# Substitutions at the interface between a nanobody and a YxeA family protein

## The starting design

The starting design was a 117-residue nanobody set against the strands and adjoining loops of a YxeA family protein. All structures and outcomes were computed rather than measured, with binding judged from the predicted interfaces.

Target sequence: MFKDQAYTQIKGEGKLDNQHKQYEYTLPAYNEKGEEIQLTFSKFGEDQFKQGAYLRLYMKDKDGKKVVTSYEEVKKEELPDKVKEKLQATP

Starting binder: EVQLVESGGGLVQPGRSLTLSCAASGSIDSFIVMGWYRQAPGKQRELVAAIRGDKTVYADSVKGRFTISRDNAKNSIYLQMNSLRPEDTALYYCARWHPAGGTDTYWGQGTQVTVSS

Predicted complex (target, then binder):
């Protein structure tokens, strides 16, 4: 079974969730076809992602919505071509 | 379904030590965070310590005194509490959550720690 994937670039600070000691991000992400979805995920710890970092987000359907189940930092070269186009066009 | 079972609480004198244990059912992947929270009467529940892999965080009030650890083979976390103070008196909860999203926070039933002369 293939997991659904999307890619995002860290732009802007995460929102501190002090109760779990983590930072929450809500960002546009793009699948390999360049289709946009807004996704929410958090980074555990008191440190944020580096600005400009690229992430591959894995997700699943839950109650009719896509939810992130895991992620990993990737290099720009690992991005699908359509994703690179979309991320360069996003402010 | 995840179940969390805490143990190790009790009544101790100030300056002494206790070790709390929490055994989890279900699988633990690399994104799962486990941790300890505490709640004293009339206060909000607060994070004491949490761990994901080798990364740990602590409340300022316990840094240098408490140590969280994880034993993946036993699917368990521990809280070593040294130099206990009366203000550490609380109901201590084990918790488990997934920071990436998609799961709720799971809570144990709690274990009481009382630090008193």
């Amino acid at each position: 079974m293939f997991k659904d994937q999307a890619y995002t670039q860290i732009k802007g600070e995460g929102k501190l969730d002090n109760q779990h000691k983590q930072y929450e991000y809500t960002l546009p992400a793009y699948n390999e076809k360049g289709e946009e979805i807004q996704l929410t995920f958090s980074k555990f710890g008191e440190d944020q992602f580096k600005q400009g970092a690229y992430l591959r987000l894995y997700m699943k359907d839950k109650d009719g919505k896509k939810v992130v189940t895991s992620y990993e930092e990737v290099k720009k070269e690992e991005l699908p071509d359509k994703v690179k186009e979309k991320l360069q066009a996003t402010p | 379904e995840v179940q969390l079972v805490e143990s190790g609480g009790g009544l101790v004198q100030p300056g002494r030590s206790l070790t709390l244990s929490c055994a989890a059912s279900g699988s633990i992947d690399s994104f799962i965070v486990m941790g300890w929270y505490r709640q004293a009467p009339g206060k909000q529940r607060e994070l004491v310590a949490a761990i994901r892999g080798d990364k740990t965080v602590y409340a300022d009030s316990v840094k240098g005194r408490f140590t969280i650890s994880r034993d993946n083979a036993k699917n368990s976390i521990y809280l070593q509490m040294n130099s206990l103070r009366p203000e550490d008196t609380a109901l201590y909860y084990c918790a488990r959550w997934h920071p990436a999203g998609g799961t709720d926070t799971y809570w144990g039933q709690g274990t009481q720690v009382t630090v008193s002369s």

Numbering ran sequentially along each chain, not by an antibody scheme. Binder residues V33, A50, R52, K55, V57 and W97 surrounded target F44, and K55 also formed a salt bridge with target D47. CDR3 reached across target H20, Q22, S42, K62, V68 and T69, while F31 in CDR1 rested on target S70 and Y71. Framework residues Y37 and L47 met target Q19 and K21, respectively.

## CDR2 and the surface around target F44

Round 1 placed I51Y on the binder, and predicted binding fell sharply relative to the starting design. In CDR2, I51 had only grazed target F44. The variant could not be positioned confidently, so contacts offered no explanation.

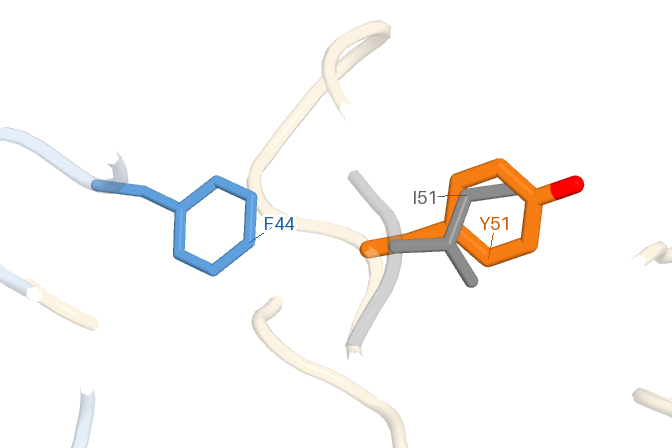
I51Y overlaid on the earlier pose near target F44, with the old side chain gray, the new one orange and target residues blue. Dashes in these pictures mark polar contacts in a single prediction; a bond that most other predictions lack is treated as absent in the text.

In round 2 the binder was altered by V57T+T103V, and its modeled grip loosened. In CDR2, T57 kept target F44 and gained a hydrogen bond to target E46, but no longer packed against target K21. CDR3 position 103 made no lasting contact in either form. Binder W97 and P99 also lost their packing against target F44 and S42, respectively, which may have outweighed the new bond.

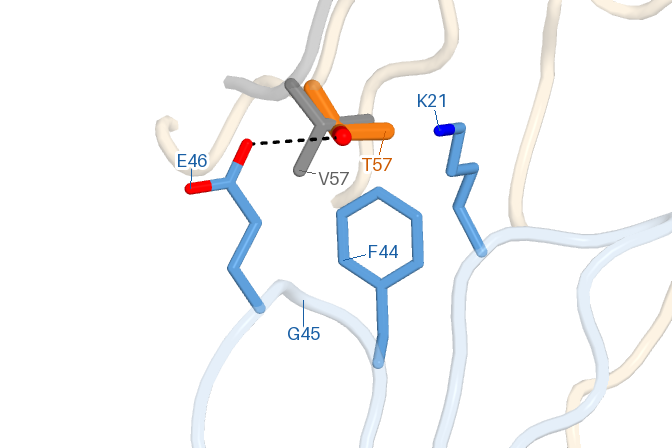
V57T with target K21, F44, G45 and E46.

## CDR3 along the target strands, and position 52

Calculations in round 3 indicated that W97R+P99G in CDR3 favored complex formation, and this variant became the current lead. R97 retained the contacts with target H20 and Q22 and added a hydrogen bond to the H20 backbone, but left F44. G99 only brushed the target, and the backbone hydrogen bond with target S42 passed from binder position 99 to A100. Glycine's flexibility may have allowed this shift, although the round did not separate the two substitutions.

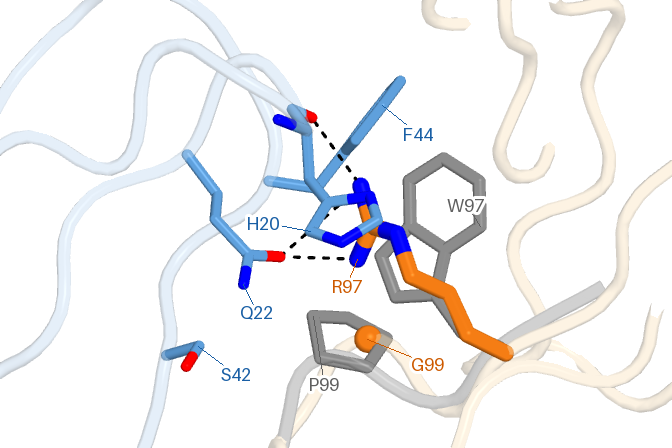
W97R+P99G with target H20, Q22, S42 and F44.

The A100Y variant of round 4 was predicted to bind far less avidly than the current lead. Tyrosine kept the backbone bond to target S42 and traded packing against target V68 for S70. Binder H98 lost both its hydrogen bond and its packing with target T69, suggesting that the bulky ring displaced part of CDR3.

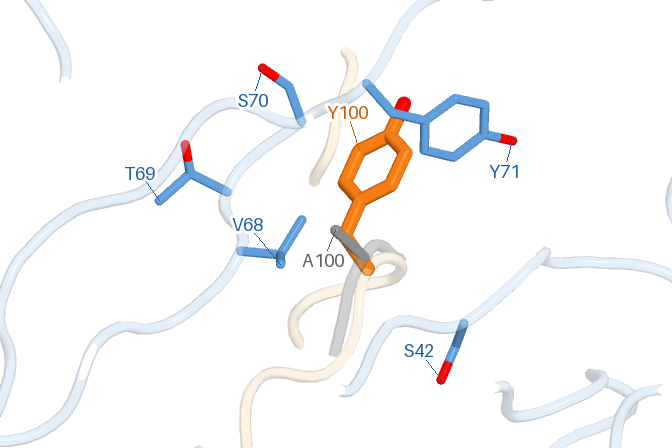
A100Y with target S42, V68, T69, S70 and Y71.

When R52F+R97Q was modeled in round 5, the complex was greatly destabilized. Binder R52 had lain against target F44, and R97 had hydrogen-bonded to target H20 and Q22. No reliable arrangement emerged for the variant, and the loss could not be assigned to either substitution.

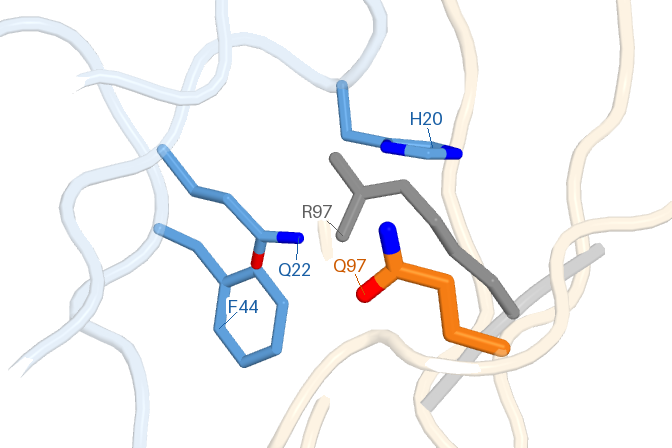
R97Q with target H20, Q22 and F44.

With R52Q+A100P in round 6, the binder was expected to bind about as strongly as the current lead, which was retained. Q52 still lay against target F44, and P100 added target S70 to alanine's contacts. Binder G101 gained a backbone hydrogen bond with target V68 while H98 let go of target T69, so gains and losses may have canceled.

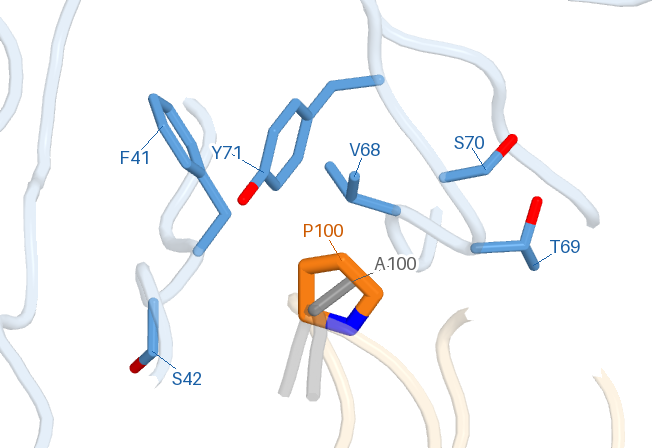
A100P with target F41, S42, V68, T69, S70 and Y71.

Round 7 placed R97W on the binder, and predicted binding rose, making this variant the current lead. The restored tryptophan packed against both target H20 and F44 and hydrogen-bonded to Q22, as suits an indole with its broad face and polar NH. Hydrogen bonds from binder Y37 to the target Q19 backbone and from binder T105 to target H20 also returned. The design now differed from the start only by P99G, which isolated that substitution as beneficial.

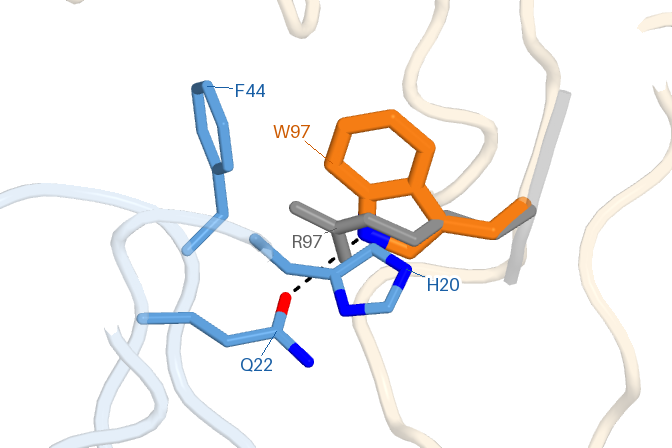
R97W with target H20, Q22 and F44.

In round 8 the binder was altered by H98N+A100P, which left its modeled grip about as it was, and neither substitution was kept. Proline broadened the packing from target Y71 alone to V68 through Y71, and binder G101 again bonded to the target V68 backbone. However, N98 lacked histidine's hold on target T69, and binder W97 slipped off target F44, plausibly offsetting those gains.

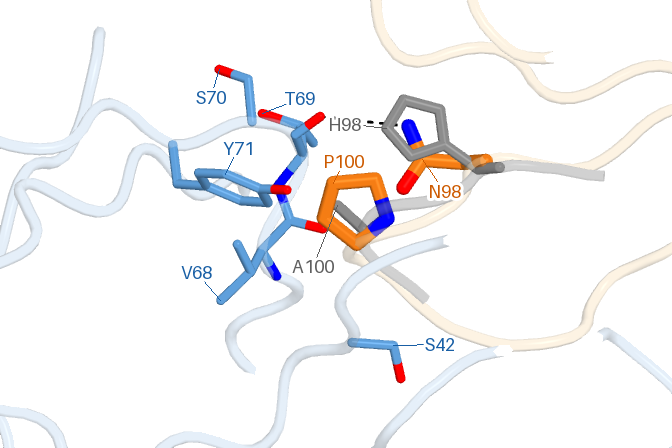
H98N+A100P with target S42, V68, T69, S70 and Y71.

## The F44 contacts and the CDR3 tip

Calculations in round 9 indicated that V33I+R52W strongly disfavored complex formation. V33 in CDR1 and R52 in CDR2 had both packed against target F44. Enlarging them together may have crowded that ring, but the variant's placement was too uncertain to show this.

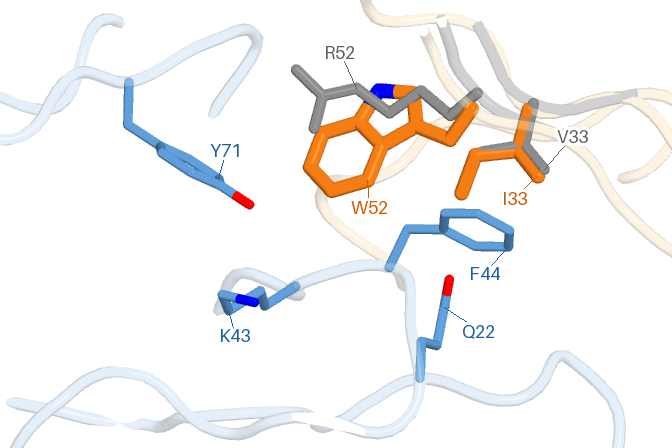
V33I+R52W overlaid on the earlier pose, with target Q22, K43, F44 and Y71.

The R52Q+G101P variant of round 10 was predicted to bind much less avidly than the current lead. Q52 preserved the contact with target F44. Whereas G101 had skimmed target S42, V67 and V68, P101 lay against target H20 and Q22. Binder A100 lost target S42 and Y71, and W97 lost target F44. The rigid proline may have redirected CDR3, at a cost that a new salt bridge from binder D104 to target K62 did not repay.

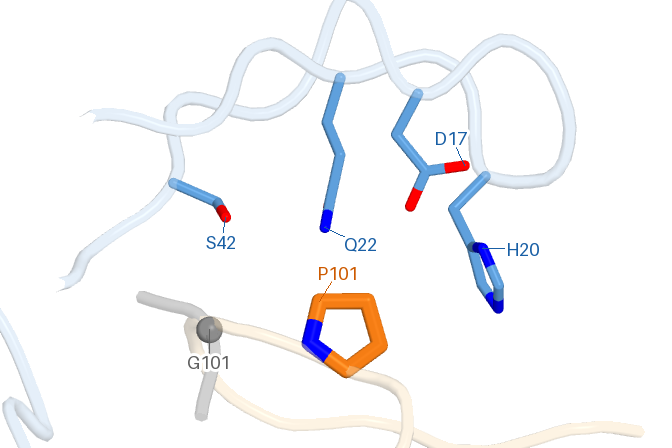
G101P with target D17, H20, Q22 and S42, the earlier binder overlaid on the new pose.

When R52Q+G101T was modeled in round 11, the complex was stabilized, and both substitutions entered the current lead. Q52 packed against target F44 as arginine had, while T101 turned a glancing contact into a hydrogen bond with the target V68 backbone. That bond was a plausible source of the gain, although neither substitution was tested alone. Comparison with round 10 did show that threonine suited position 101 far better than proline.

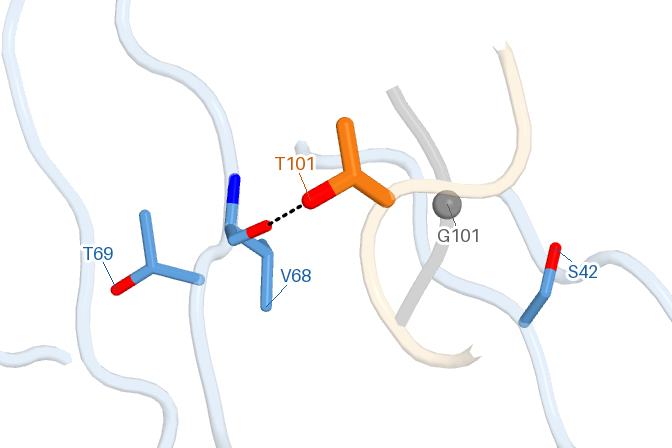
G101T with target S42, V68 and T69.

## CDR3 facing target H20, Q22 and S42

With W97S in round 12, the binder was expected to bind far less strongly. Tryptophan had linked target H20, Q22 and F44, whereas serine made no persistent contact, probably because it was too short. The hydrogen bonds from binder Y37 and T105 to target Q19 and H20 disappeared as well.

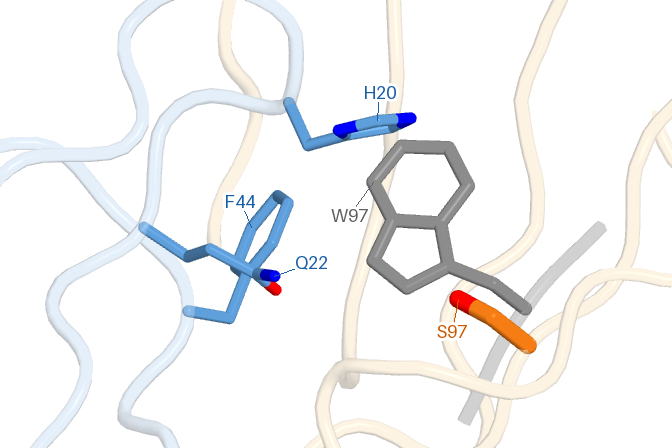
W97S with target H20, Q22 and F44.

Round 13 placed G102S on the binder, and predicted binding stayed about level, leaving the current lead in place. Glycine had lightly touched target Q22 and S42, and serine formed a hydrogen bond to S42. Such a bond may gain little when both partners could otherwise bond to water.

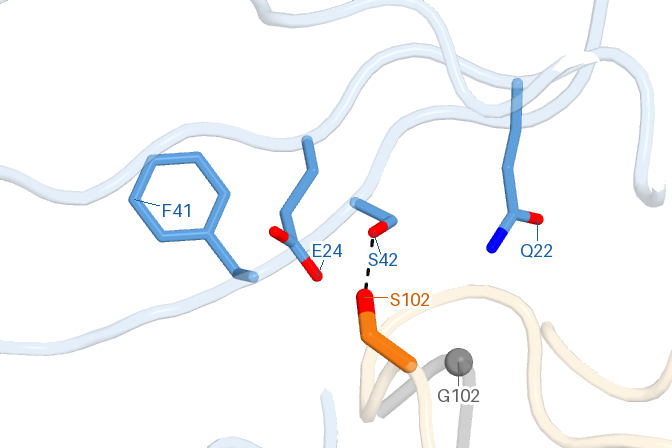
G102S with target Q22, E24, F41 and S42.

In round 14 the binder was altered by G99Q, and its modeled grip loosened greatly. Glycine had scarcely met target Q22, S42 and K43. Glutamine packed against target K43 and F44 and hydrogen-bonded to the F44 backbone and to Y71. These added contacts did not explain the decline.

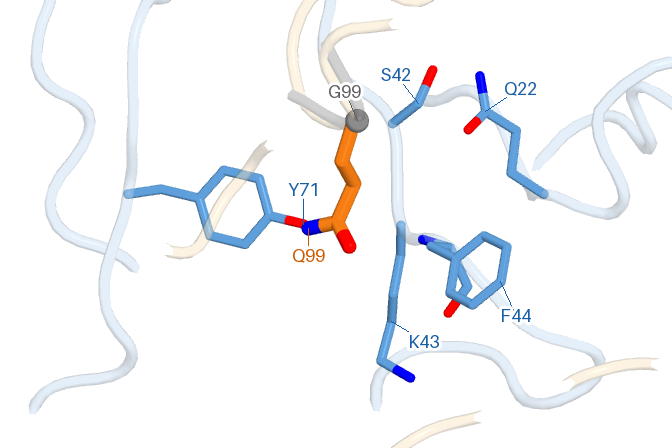
G99Q with target Q22, S42, K43, F44 and Y71.

Calculations in round 15 indicated that G99R strongly disfavored complex formation. Unlike glycine, arginine packed against target F44 and Y71 and hydrogen-bonded to the latter. Since proline, glutamine and arginine all fared worse than glycine, position 99 may have needed a backbone conformation or a close approach that these residues hindered.

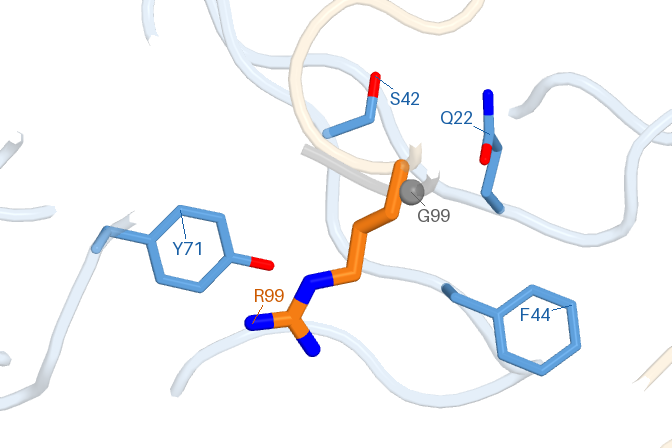
G99R with target Q22, S42, F44 and Y71.

## CDR2 and CDR3 together

The A50L+W97N variant of round 16 was predicted to bind far less avidly than the current lead. Both original residues had packed against target F44, and the variant gave no dependable structure of the complex. Crowding by leucine and loss of the indole were both possible causes, the latter consistent with round 12.

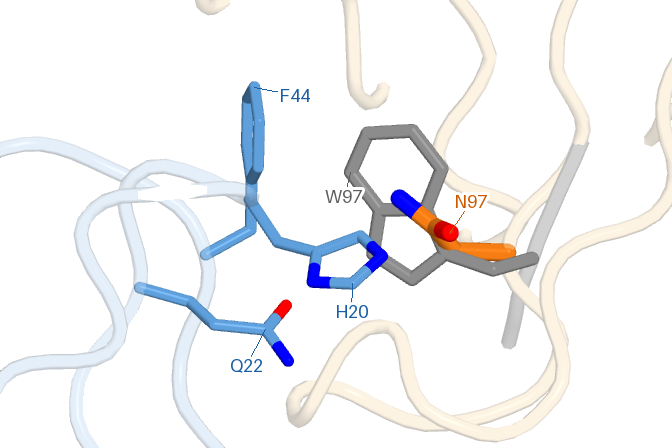
W97N overlaid on the earlier pose, with target H20, Q22 and F44.

When Q52D+A100P was modeled in round 17, the complex was greatly destabilized. D52 still touched target F44, and P100 kept target S42 and Y71 while adding T69. Binder T105 lost its hydrogen bond to target H20, although binder K63 gained a salt bridge with target E46. A100P had appeared in two neutral pairs, which cast suspicion on the aspartate, perhaps through repulsion from target E46 and D47, but its effect was not isolated.

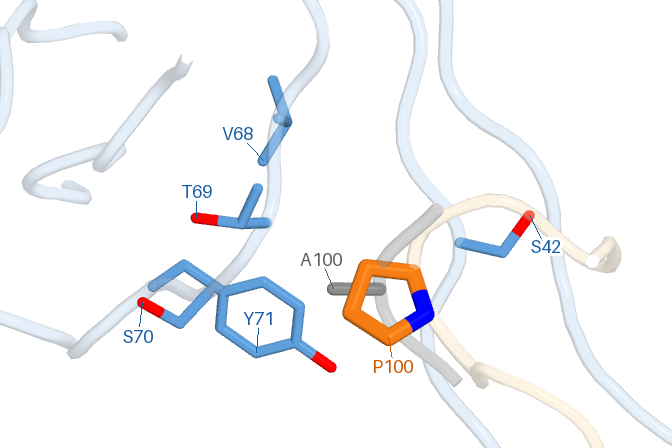
A100P with target S42, V68, T69, S70 and Y71.

## The whole interface

The best design was that of round 11, carrying R52Q+P99G+G101T. It had a confidently modeled interface and was predicted to bind far better than the start.

Final binder: EVQLVESGGGLVQPGRSLTLSCAASGSIDSFIVMGWYRQAPGKQRELVAAIQGDKTVYADSVKGRFTISRDNAKNSIYLQMNSLRPEDTALYYCARWHGATGTDTYWGQGTQVTVSS

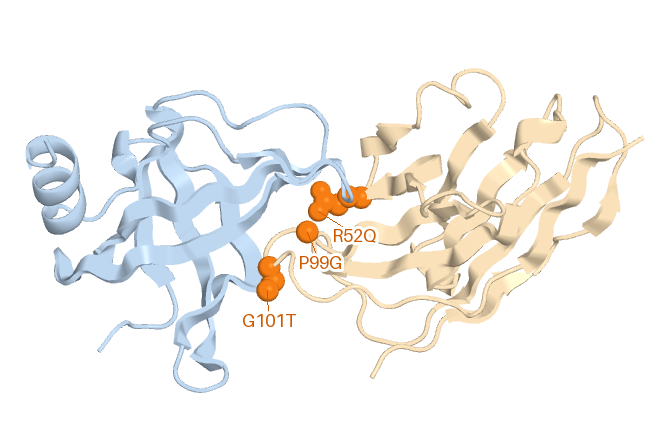
The final complex, with the target pale blue, the binder pale orange and side chains that differ from the start as orange spheres.

The predictions favored a binder that enclosed target F44 with V33, A50, Q52, K55, V57 and W97, and paired K55 with target D47. Position 97 was best served by tryptophan, whose ring joined the F44 patch to target H20 and Q22. Elsewhere in CDR3, they favored glycine at 99, a compact residue at 100 with its backbone bonded to target S42, and histidine at 98 and threonine at 101 bonding to the backbones of target T69 and V68. Position 52 accepted arginine or glutamine, and position 102 glycine or serine.

The predictions argued against small polar residues at 97, long side chains at 99, tyrosine at 51 or 100, and proline at 101. Aromatic or acidic residues at 52, larger ones at 33 or 50, and threonine at 57 also looked unfavorable, though they were tested only in pairs. Added contacts alone were a poor guide to predicted binding, most clearly at position 99.